# Mutating a minibinder against a DUF3060 domain-containing protein

The target is a DUF3060 domain-containing protein from Alphaproteobacteria: MAAIGLVAAVPALAFAQSGSAGTRSGATIDGVGQTLTVDCEGRAAVVSGTENEISFVGDCPSLTVTGTDNRIRIALRAGAPVNVSGVDNVVTWSTAGKARPRVSIQGVGNRVAPAR

The starting minibinder is: DEEYPSKFPSRNSPTFLKFQELKKELKELRKKLQKEGSPELRYKYQQLLKEFQKAFEEVMASQ

The two are predicted to dock like this:
């Protein structure tokens, strides 16, 4: 319940998480208004915050999105779980071949659709 | 092929409209923070974030 760090400093939070968690290649994005391309490198993709625009590459094993107005393009492994919770988040996914992710959506105005 | 979560919520409800107003204010204040970054603006931003998160939770609870 002391997870107010998400709220405290949007740009500094994203940088602080990268530095304070000791990770340098994580696929976890927490912030506001970030525009990034991230290689999952076999890690779960996680986005939290507001108005982030993220492209995930590297055939990510899963995706979790929480927040508002995040726009995400992601390359997923076959059968990857995708969980979206929030308002007006947009996820555009792709997989090799015809496999579909397992999608769970909660909230208002979220959209999850395959890429062209 | 888009997927709907469970139901179409009302975007005209007072709860959702308040959420949208706070979202707009937060976006504008964030732009100022990137340009200047003063301690006063950071305090204002933190307070606005608290109100925004409360409004977000009310929208999610109304679903």
């Amino acid at each position: 319940m002391a997870a107010i760090g998400l709220v405290a400093a949007v740009p500094a939070l994203a940088f602080a998480q990268s530095g304070s968690a000791g990770t340098r290649s994580g696929a976890t994005i927490d912030g506001v208004g970030q525009t990034l391309t991230v290689d999952c490198e076999g890690r779960a993709a996680v986005v939290s915050g507001t108005e982030n625009e993220i492209s995930f590459v590297g055939d990510c094993p899963s995706l979790t999105v929480t927040g508002t107005d995040n726009r995400i393009r992601i390359a997923l492994r076959a059968g990857a779980p995708v969980n979206v919770s929030g308002v007006d988040n947009v996820v555009t996914w792709s997989t090799a071949g015809k496999a579909r992710p397992r999608v769970s959506i909660q909230g208002v105005g979220n959209r999850v659709a395959p890429a062209r | 092929d888009e997927e709907y979560p469970s139901k179409f919520p009302s975007r005209n409800s007072p709860t959702f409209l308040k959420f949208q107003e706070l979202k707009k204010e937060l976006k504008e204040l964030r732009k100022k923070l990137q340009k200047e970054g003063s301690p006063e603006l950071r305090y204002k931003y933190q307070q606005l974030l608290k109100e925004f998160q409360k409004a977000f939770e009310e929208v999610m609870a109304s679903q």

All structures and binding changes described here are computational predictions, not experimental observations.

## Step 1

Would a binder with arginine in place of Lys23 be preferred over the starting sequence?

Result: Yes, it is predicted to bind far better, and it becomes the parent sequence. On the binder's first helix, arginine keeps lysine's salt bridges to target Asp69 and Asp88, but rests against target Thr68 and Asp88 instead of Asp69. Its broad guanidinium group probably spans this acidic patch better.

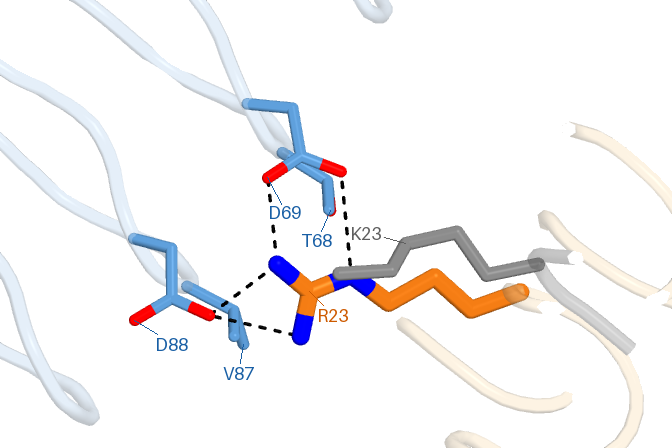
Arginine (orange) in place of Lys23 (gray), with target Thr68, Asp69, Val87 and Asp88 (blue). Each close-up shows one of several predicted models, with close polar atoms joined by dashes; the text follows the consensus of the predictions, so the two can differ.

## Step 2

Should you prioritize glutamate in place of Arg23 with threonine in place of Arg30?

Result: No, predicted binding falls sharply. In the parent, Arg23 pairs with the target aspartates and Arg30 with target Glu51. The variant cannot be placed reliably, plausibly because it gives up those attractions and brings an acid toward acids.

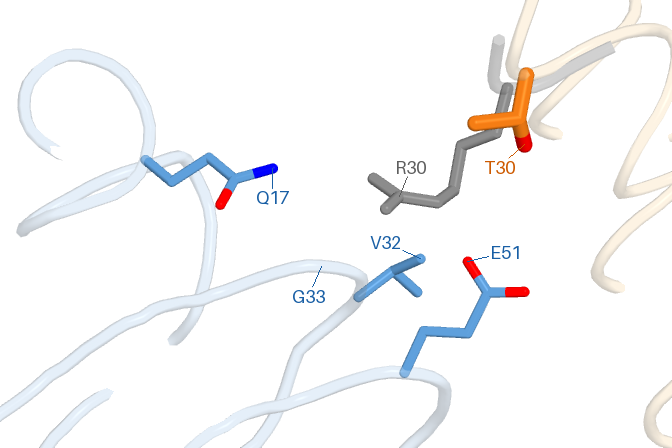
Threonine in place of Arg30, overlaid on the parent's pose, with target Val32 and Glu51.

## Step 3

Would histidine in place of Phe52 be a step backward?

Result: Yes, modelled binding worsens. From the second helix, Phe52 lies against target Thr50 and Thr68, which histidine only grazes. A smaller, more polar ring seems to cover these threonines less well.

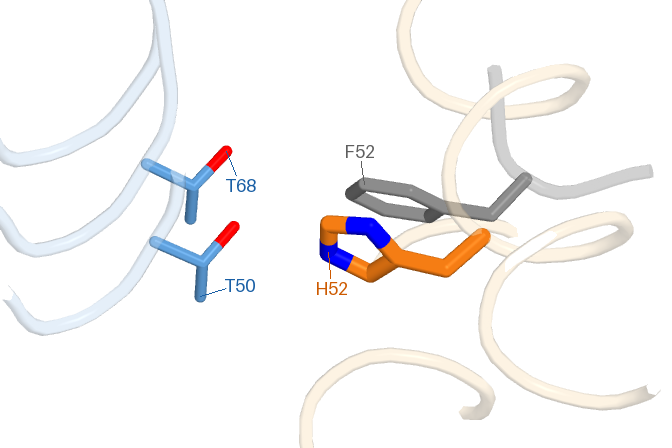
Histidine in place of Phe52, with target Thr50 and Thr68.

## Step 4

Would threonine in place of Lys7 be preferred over the parent sequence?

Result: No, predicted binding is about equal, so the parent stays. This loop lysine only brushes target Gly107, and threonine makes no lasting contact. Binder Glu3 also loses its salt bridge to target Arg111, apparently at little cost.

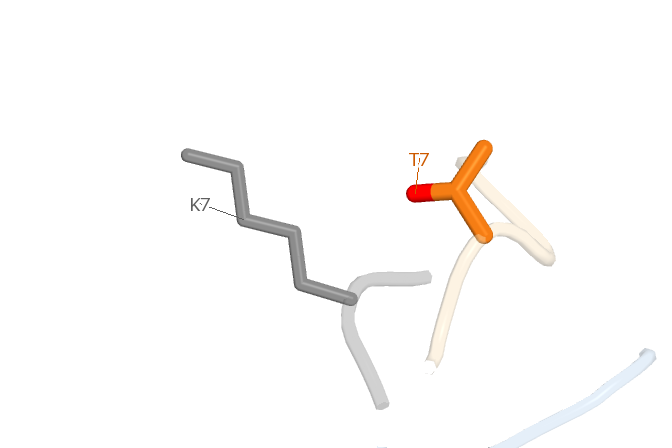
Threonine in place of Lys7, with the parent overlaid on the new pose and no target residue near enough to show.

## Step 5

Should you prioritize tyrosine in place of Pro5 with alanine in place of Lys50?

Result: Yes, predicted binding rises, and both mutations carry forward. Proline has no stable partner, whereas tyrosine reaches from the loop to target Arg111, whose flat charged group suits an aromatic neighbor. Position 50 stays out of contact, while binder Arg42 newly meets target Phe15. Either mutation could contribute.

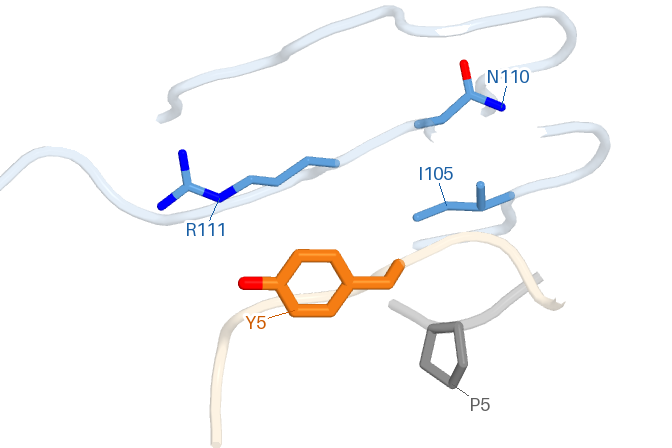
Tyrosine in place of Pro5, with target Ile105, Asn110 and Arg111.

## Step 6

Would tyrosine in place of Phe52 set the binder back?

Result: Yes, computed binding worsens greatly. Packing against target Thr50 and Thr68 gives way to hydrogen bonds, and the binder shifts. Its Lys27 loses a salt bridge to target Asp69, and its Arg30 and Leu33 leave target Gly19. Accommodating the hydroxyl appears to cost more than it earns.

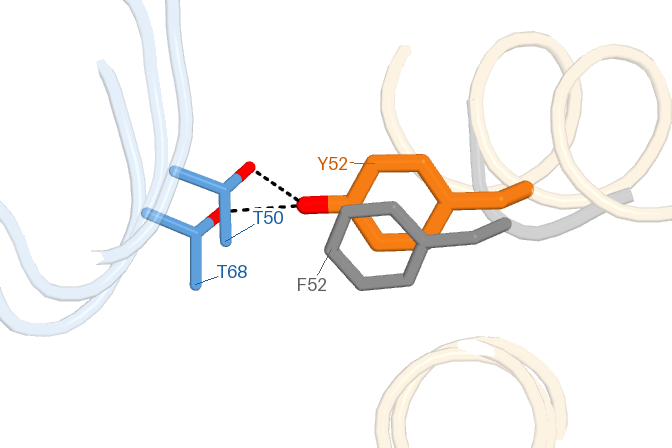
Tyrosine in place of Phe52, with target Thr50 and Thr68.

## Step 7

Would tryptophan in place of Phe19 with methionine in place of Arg42 engage the target better?

Result: No, the parent is predicted to bind far better. Its Phe19 covers target Thr68 and Val87, and its Arg42 leans on target Phe15. Tryptophan may be too bulky, but the variant's placement is too uncertain to tell.

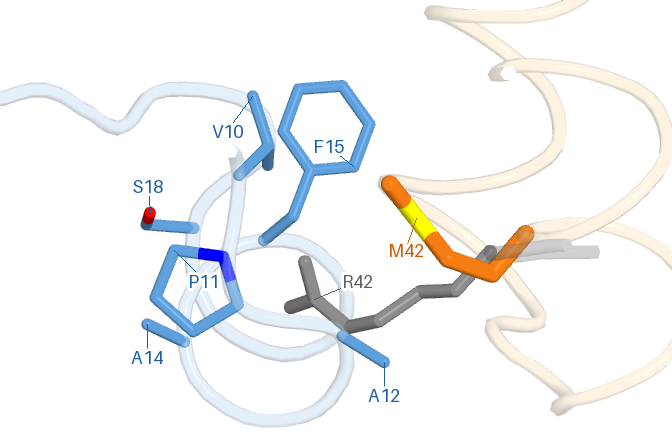
Methionine in place of Arg42, with target Ala14, Phe15 and Ser18.

## Step 8

Should you prioritize alanine in place of Arg30?

Result: No, expected binding drops steeply, and no dependable pose emerges. Arg30 hydrogen-bonds to the backbone of target Gly19, lies against target Val32 and forms a salt bridge with target Glu51. Alanine lacks the reach and charge for this, suggesting that Arg30 is an anchor.

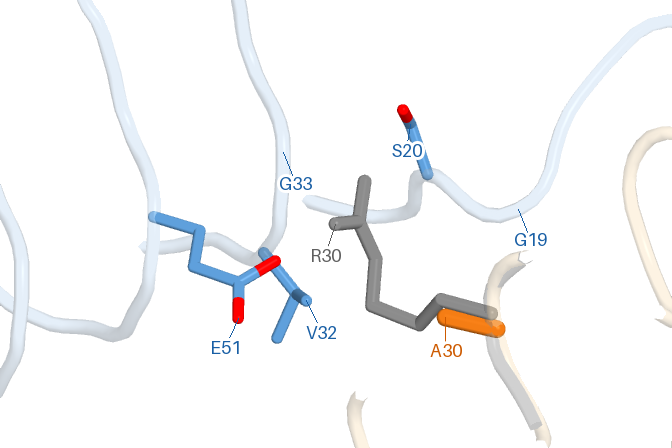
Alanine in place of Arg30, overlaid on the parent's pose, with target Gly19, Val32 and Glu51.

## Step 9

Would leucine in place of Ser38 with alanine in place of Arg42 be a step backward?

Result: Yes, a large one in the prediction. Loop position 38 has no regular target partner either way, but Ala42 loses touch with target Phe15. Binder Arg30 and Leu33 also release target Gly19, so the disturbance seems to spread beyond the mutated sites.

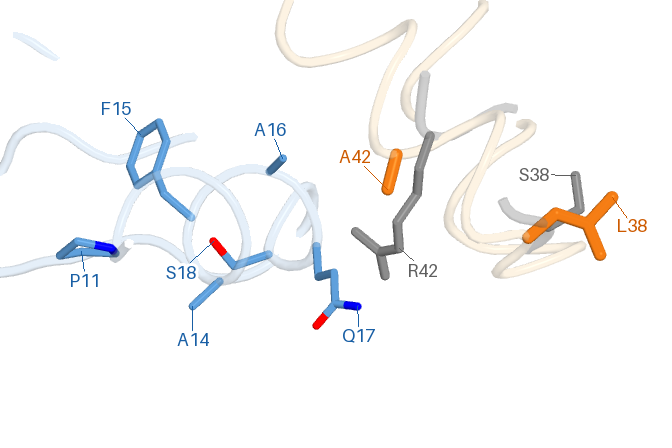
Alanine in place of Arg42 and leucine in place of Ser38, with target Phe15, Ala16 and Ser18.

## Step 10

Would glutamate in place of Phe8 with phenylalanine in place of Tyr45 be preferred over the parent sequence?

Result: Yes, modelled binding improves, and both mutations are kept. Tyr45 only skims target Gly19 and Val32, whereas phenylalanine settles onto that valine, perhaps fitting better without a hydroxyl. Glu8 gains faint contact with target Val108 and Gly109, so the credit cannot be assigned.

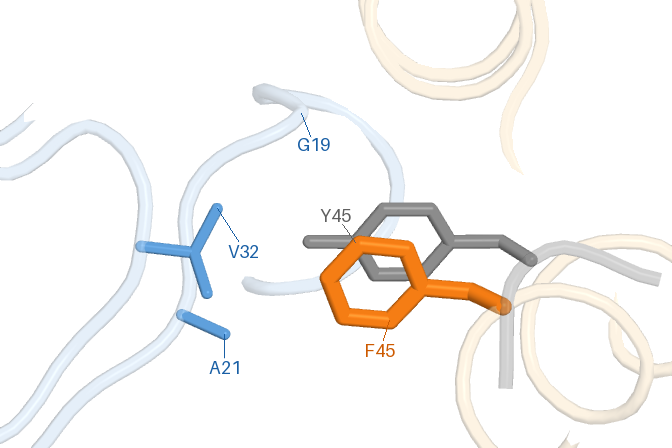
Phenylalanine in place of Tyr45, with target Gly19, Ala21 and Val32.

## Step 11

Should you prioritize arginine in place of Glu2 with glutamate in place of Arg23?

Result: No, predicted binding falls. Arg2 sits near target Arg100, while Glu23 forfeits arginine's salt bridges and approaches target Asp69. Both mutations bring like charges together, making repulsion a likely factor.

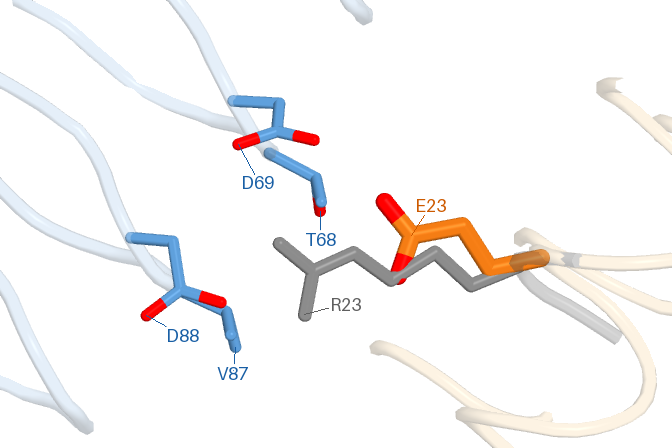
Glutamate in place of Arg23, with target Thr68, Asp69 and Asp88.

## Step 12

Would phenylalanine in place of Glu3 with tyrosine in place of Arg11 set the binder back?

Result: No, the prediction is more like standing still, and the parent stays. Position 3 touches target Ala113 either way. Tyr11 loses arginine's salt bridge to target Asp88 and its contact with target Val108, so these are perhaps dispensable, unless Phe3 compensates.

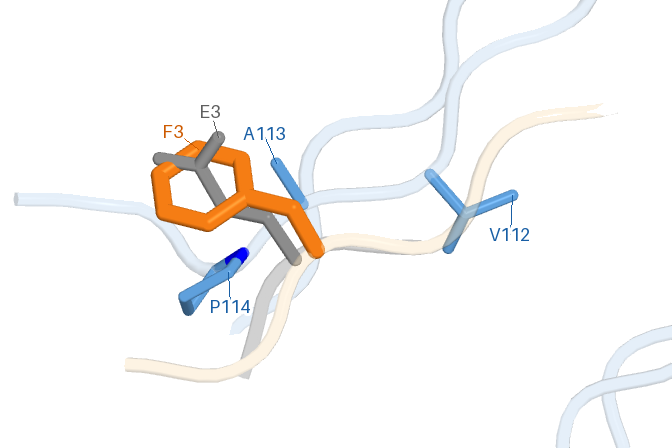
Phenylalanine in place of Glu3, with target Val112, Ala113 and Pro114.

## Step 13

Would threonine in place of both Ser6 and Phe52 engage the target better?

Result: No, the parent has better computed binding. Ser6 hydrogen-bonds with target Asn110, including backbone to backbone, whereas Thr6 merely rests on target Gly107 and Val108. Thr52 no longer reaches target Thr50 and Thr68. Either loss could explain the decline.

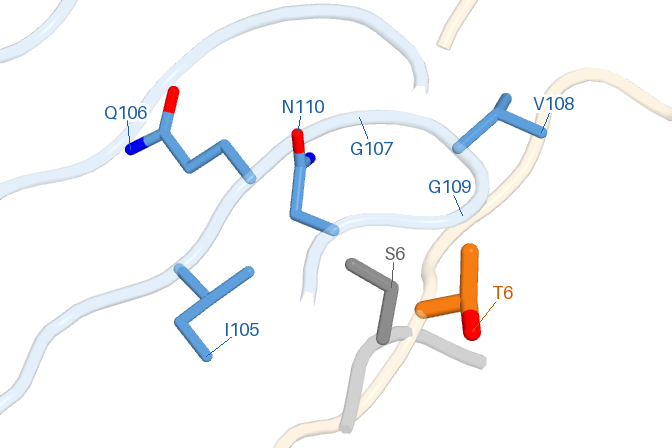
Threonine in place of Ser6, with target Gly107, Val108, Gly109 and Asn110.

## Step 14

Should you prioritize methionine in place of Leu26 with lysine in place of Arg30?

Result: No, predicted binding falls a long way. Lys30 retains the salt bridge to target Glu51 but loses the hydrogen bond to the backbone of target Gly19. Charge alone may be insufficient here, although Met26, which gives up a marginal contact with target Thr50, could share the blame.

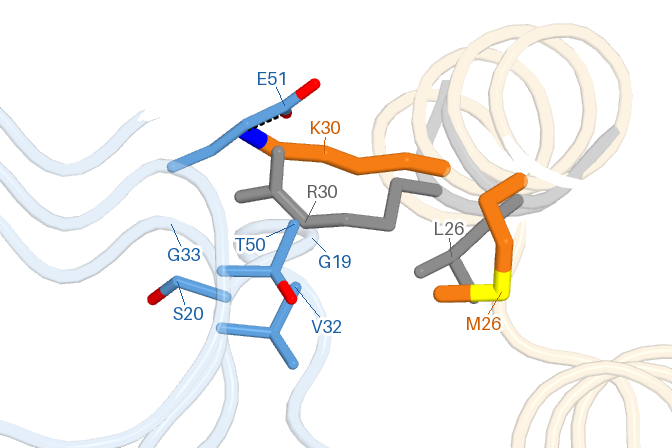
Lysine in place of Arg30 and methionine in place of Leu26, with target Gly19, Thr50 and Glu51.

## Step 15

Would lysine in place of Phe19 with alanine in place of Phe45 be a step backward?

Result: Yes, modelled binding is much worse, and the variant's position is uncertain. Phe19 covers target Thr68 and Val87, and Phe45 covers target Val32. A charged chain and a methyl group are probably poor substitutes for these nonpolar rings.

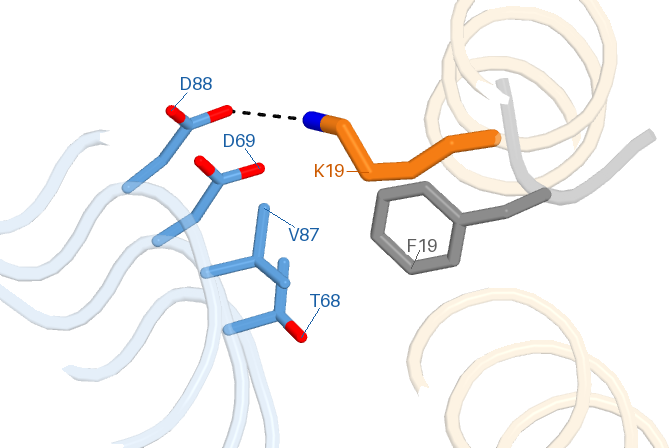
Lysine in place of Phe19, with target Thr68, Asp69, Val87 and Asp88.

## Step 16

Would lysine in place of Arg42 with arginine in place of Met60 be preferred over the parent sequence?

Result: No, the parent is expected to bind better. Its Met60 lies across target Ser85, Gly86 and Gly107, while Arg60 hardly reaches target Thr66 and Ser85. This uncharged surface may favor methionine, but Lys42 also loses arginine's contact with target Ala16.

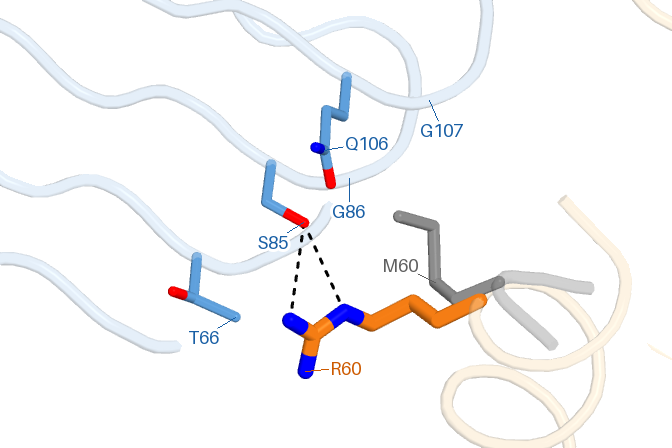
Arginine in place of Met60, with target Thr66, Ser85, Gly86 and Gly107.

## Step 17

Should you prioritize aspartate in place of Glu3 with methionine in place of Phe19?

Result: No, computed binding drops sharply. Asp3 trades contact with target Ala113 for a salt bridge to target Arg111. Met19 keeps target Val87 but loses Thr68, and binder Phe52 slips off target Thr50. Poorer packing plausibly outweighs the new charge pair.

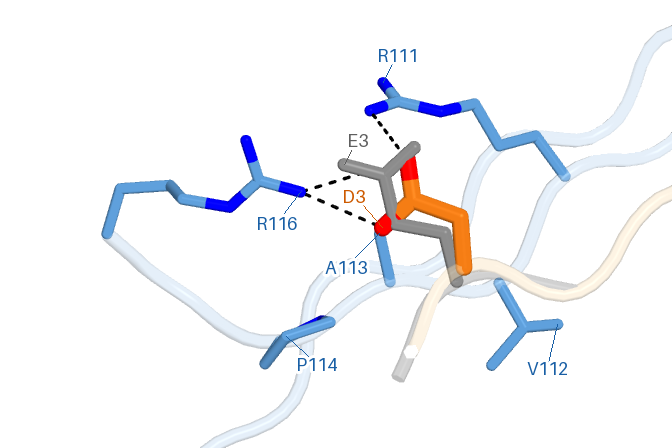
Aspartate in place of Glu3, with target Arg111, Ala113 and Arg116.

## Step 18

Would glycine in place of Pro9 with threonine in place of Ser38 set the binder back?

Result: No, it is a predicted step forward, and both mutations join the parent sequence. Neither new residue holds a target contact, and proline's contact with target Val108 disappears. Elsewhere, binder Gln34 gains a hydrogen bond to the backbone of target Ser18, and binder Phe56 reaches target Thr66. The altered loops may let the helices settle, but local contacts do not explain the gain.

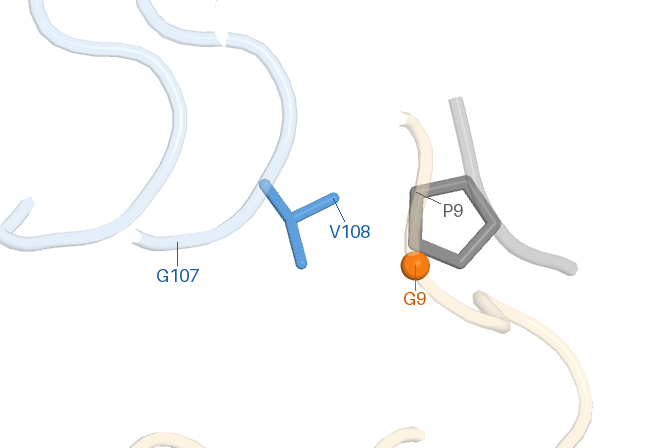
Glycine in place of Pro9, with target Gly107 and Val108.

## Step 19

Would arginine in place of Phe56 engage the target better?

Result: No, predicted binding is far weaker. Phe56 spreads over target Thr66, Gly67, Gly86 and Val87, where the glycines likely leave room for a flat ring. Arginine hydrogen-bonds to the backbone of target Thr66 but lies only against Gly67, and binder Phe16 loses target Val87 and Val108.

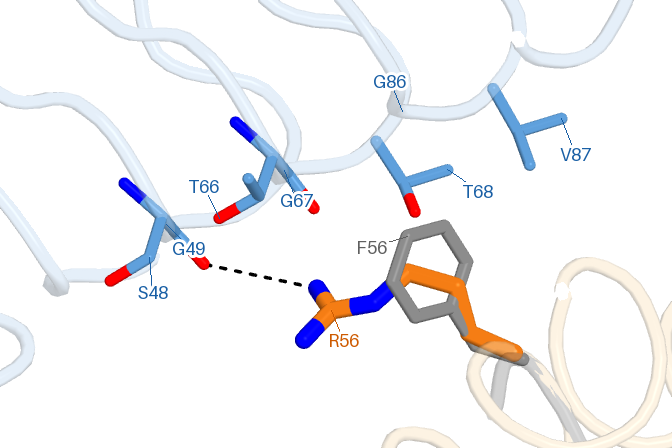
Arginine in place of Phe56, with target Thr66, Gly67, Gly86 and Val87.

## What the predictions favor

The best design comes from step 18: DEEYYSKEGSRNSPTFLKFQELRKELKELRKKLQKEGTPELRYKFQQLLAEFQKAFEEVMASQ

Predicted to bind far better than the start, it carries the new residues Tyr5, Glu8, Gly9, Arg23, Thr38, Phe45 and Ala50.

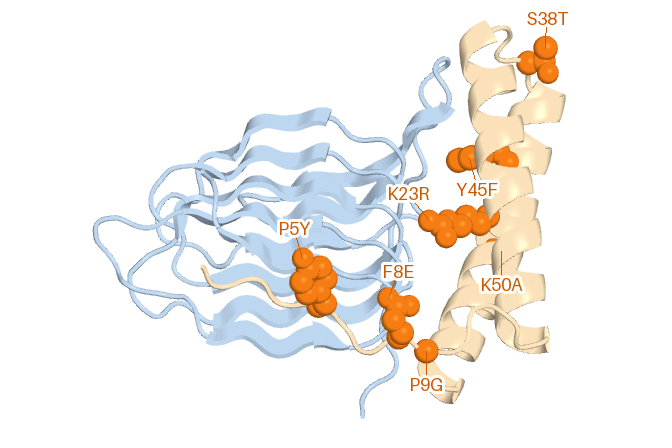
The final complex, with the target pale blue, the binder pale orange and the side chains changed from the start as orange spheres.

The predictions favor a nonpolar center, with binder Phe19, Phe52 and Phe56 covering the target's threonines, glycines and Val87. Paired mutations more tentatively support binder Phe45 against target Val32, binder Met60 over target Gly86, and binder Arg42 beside target Phe15.

Alongside that center, they favor arginine at binder position 23, facing target Asp69 and Asp88, and at position 30, linking target Glu51 and the Gly19 backbone. In the binder's opening loop, Tyr5 against target Arg111 and Ser6 bonded to target Asp-free stretch around Asn110 also appear useful.

They argue against acids facing the target's acidic patch, shortening Arg30, and trading the central phenylalanines for polar side chains, even ones that add hydrogen bonds.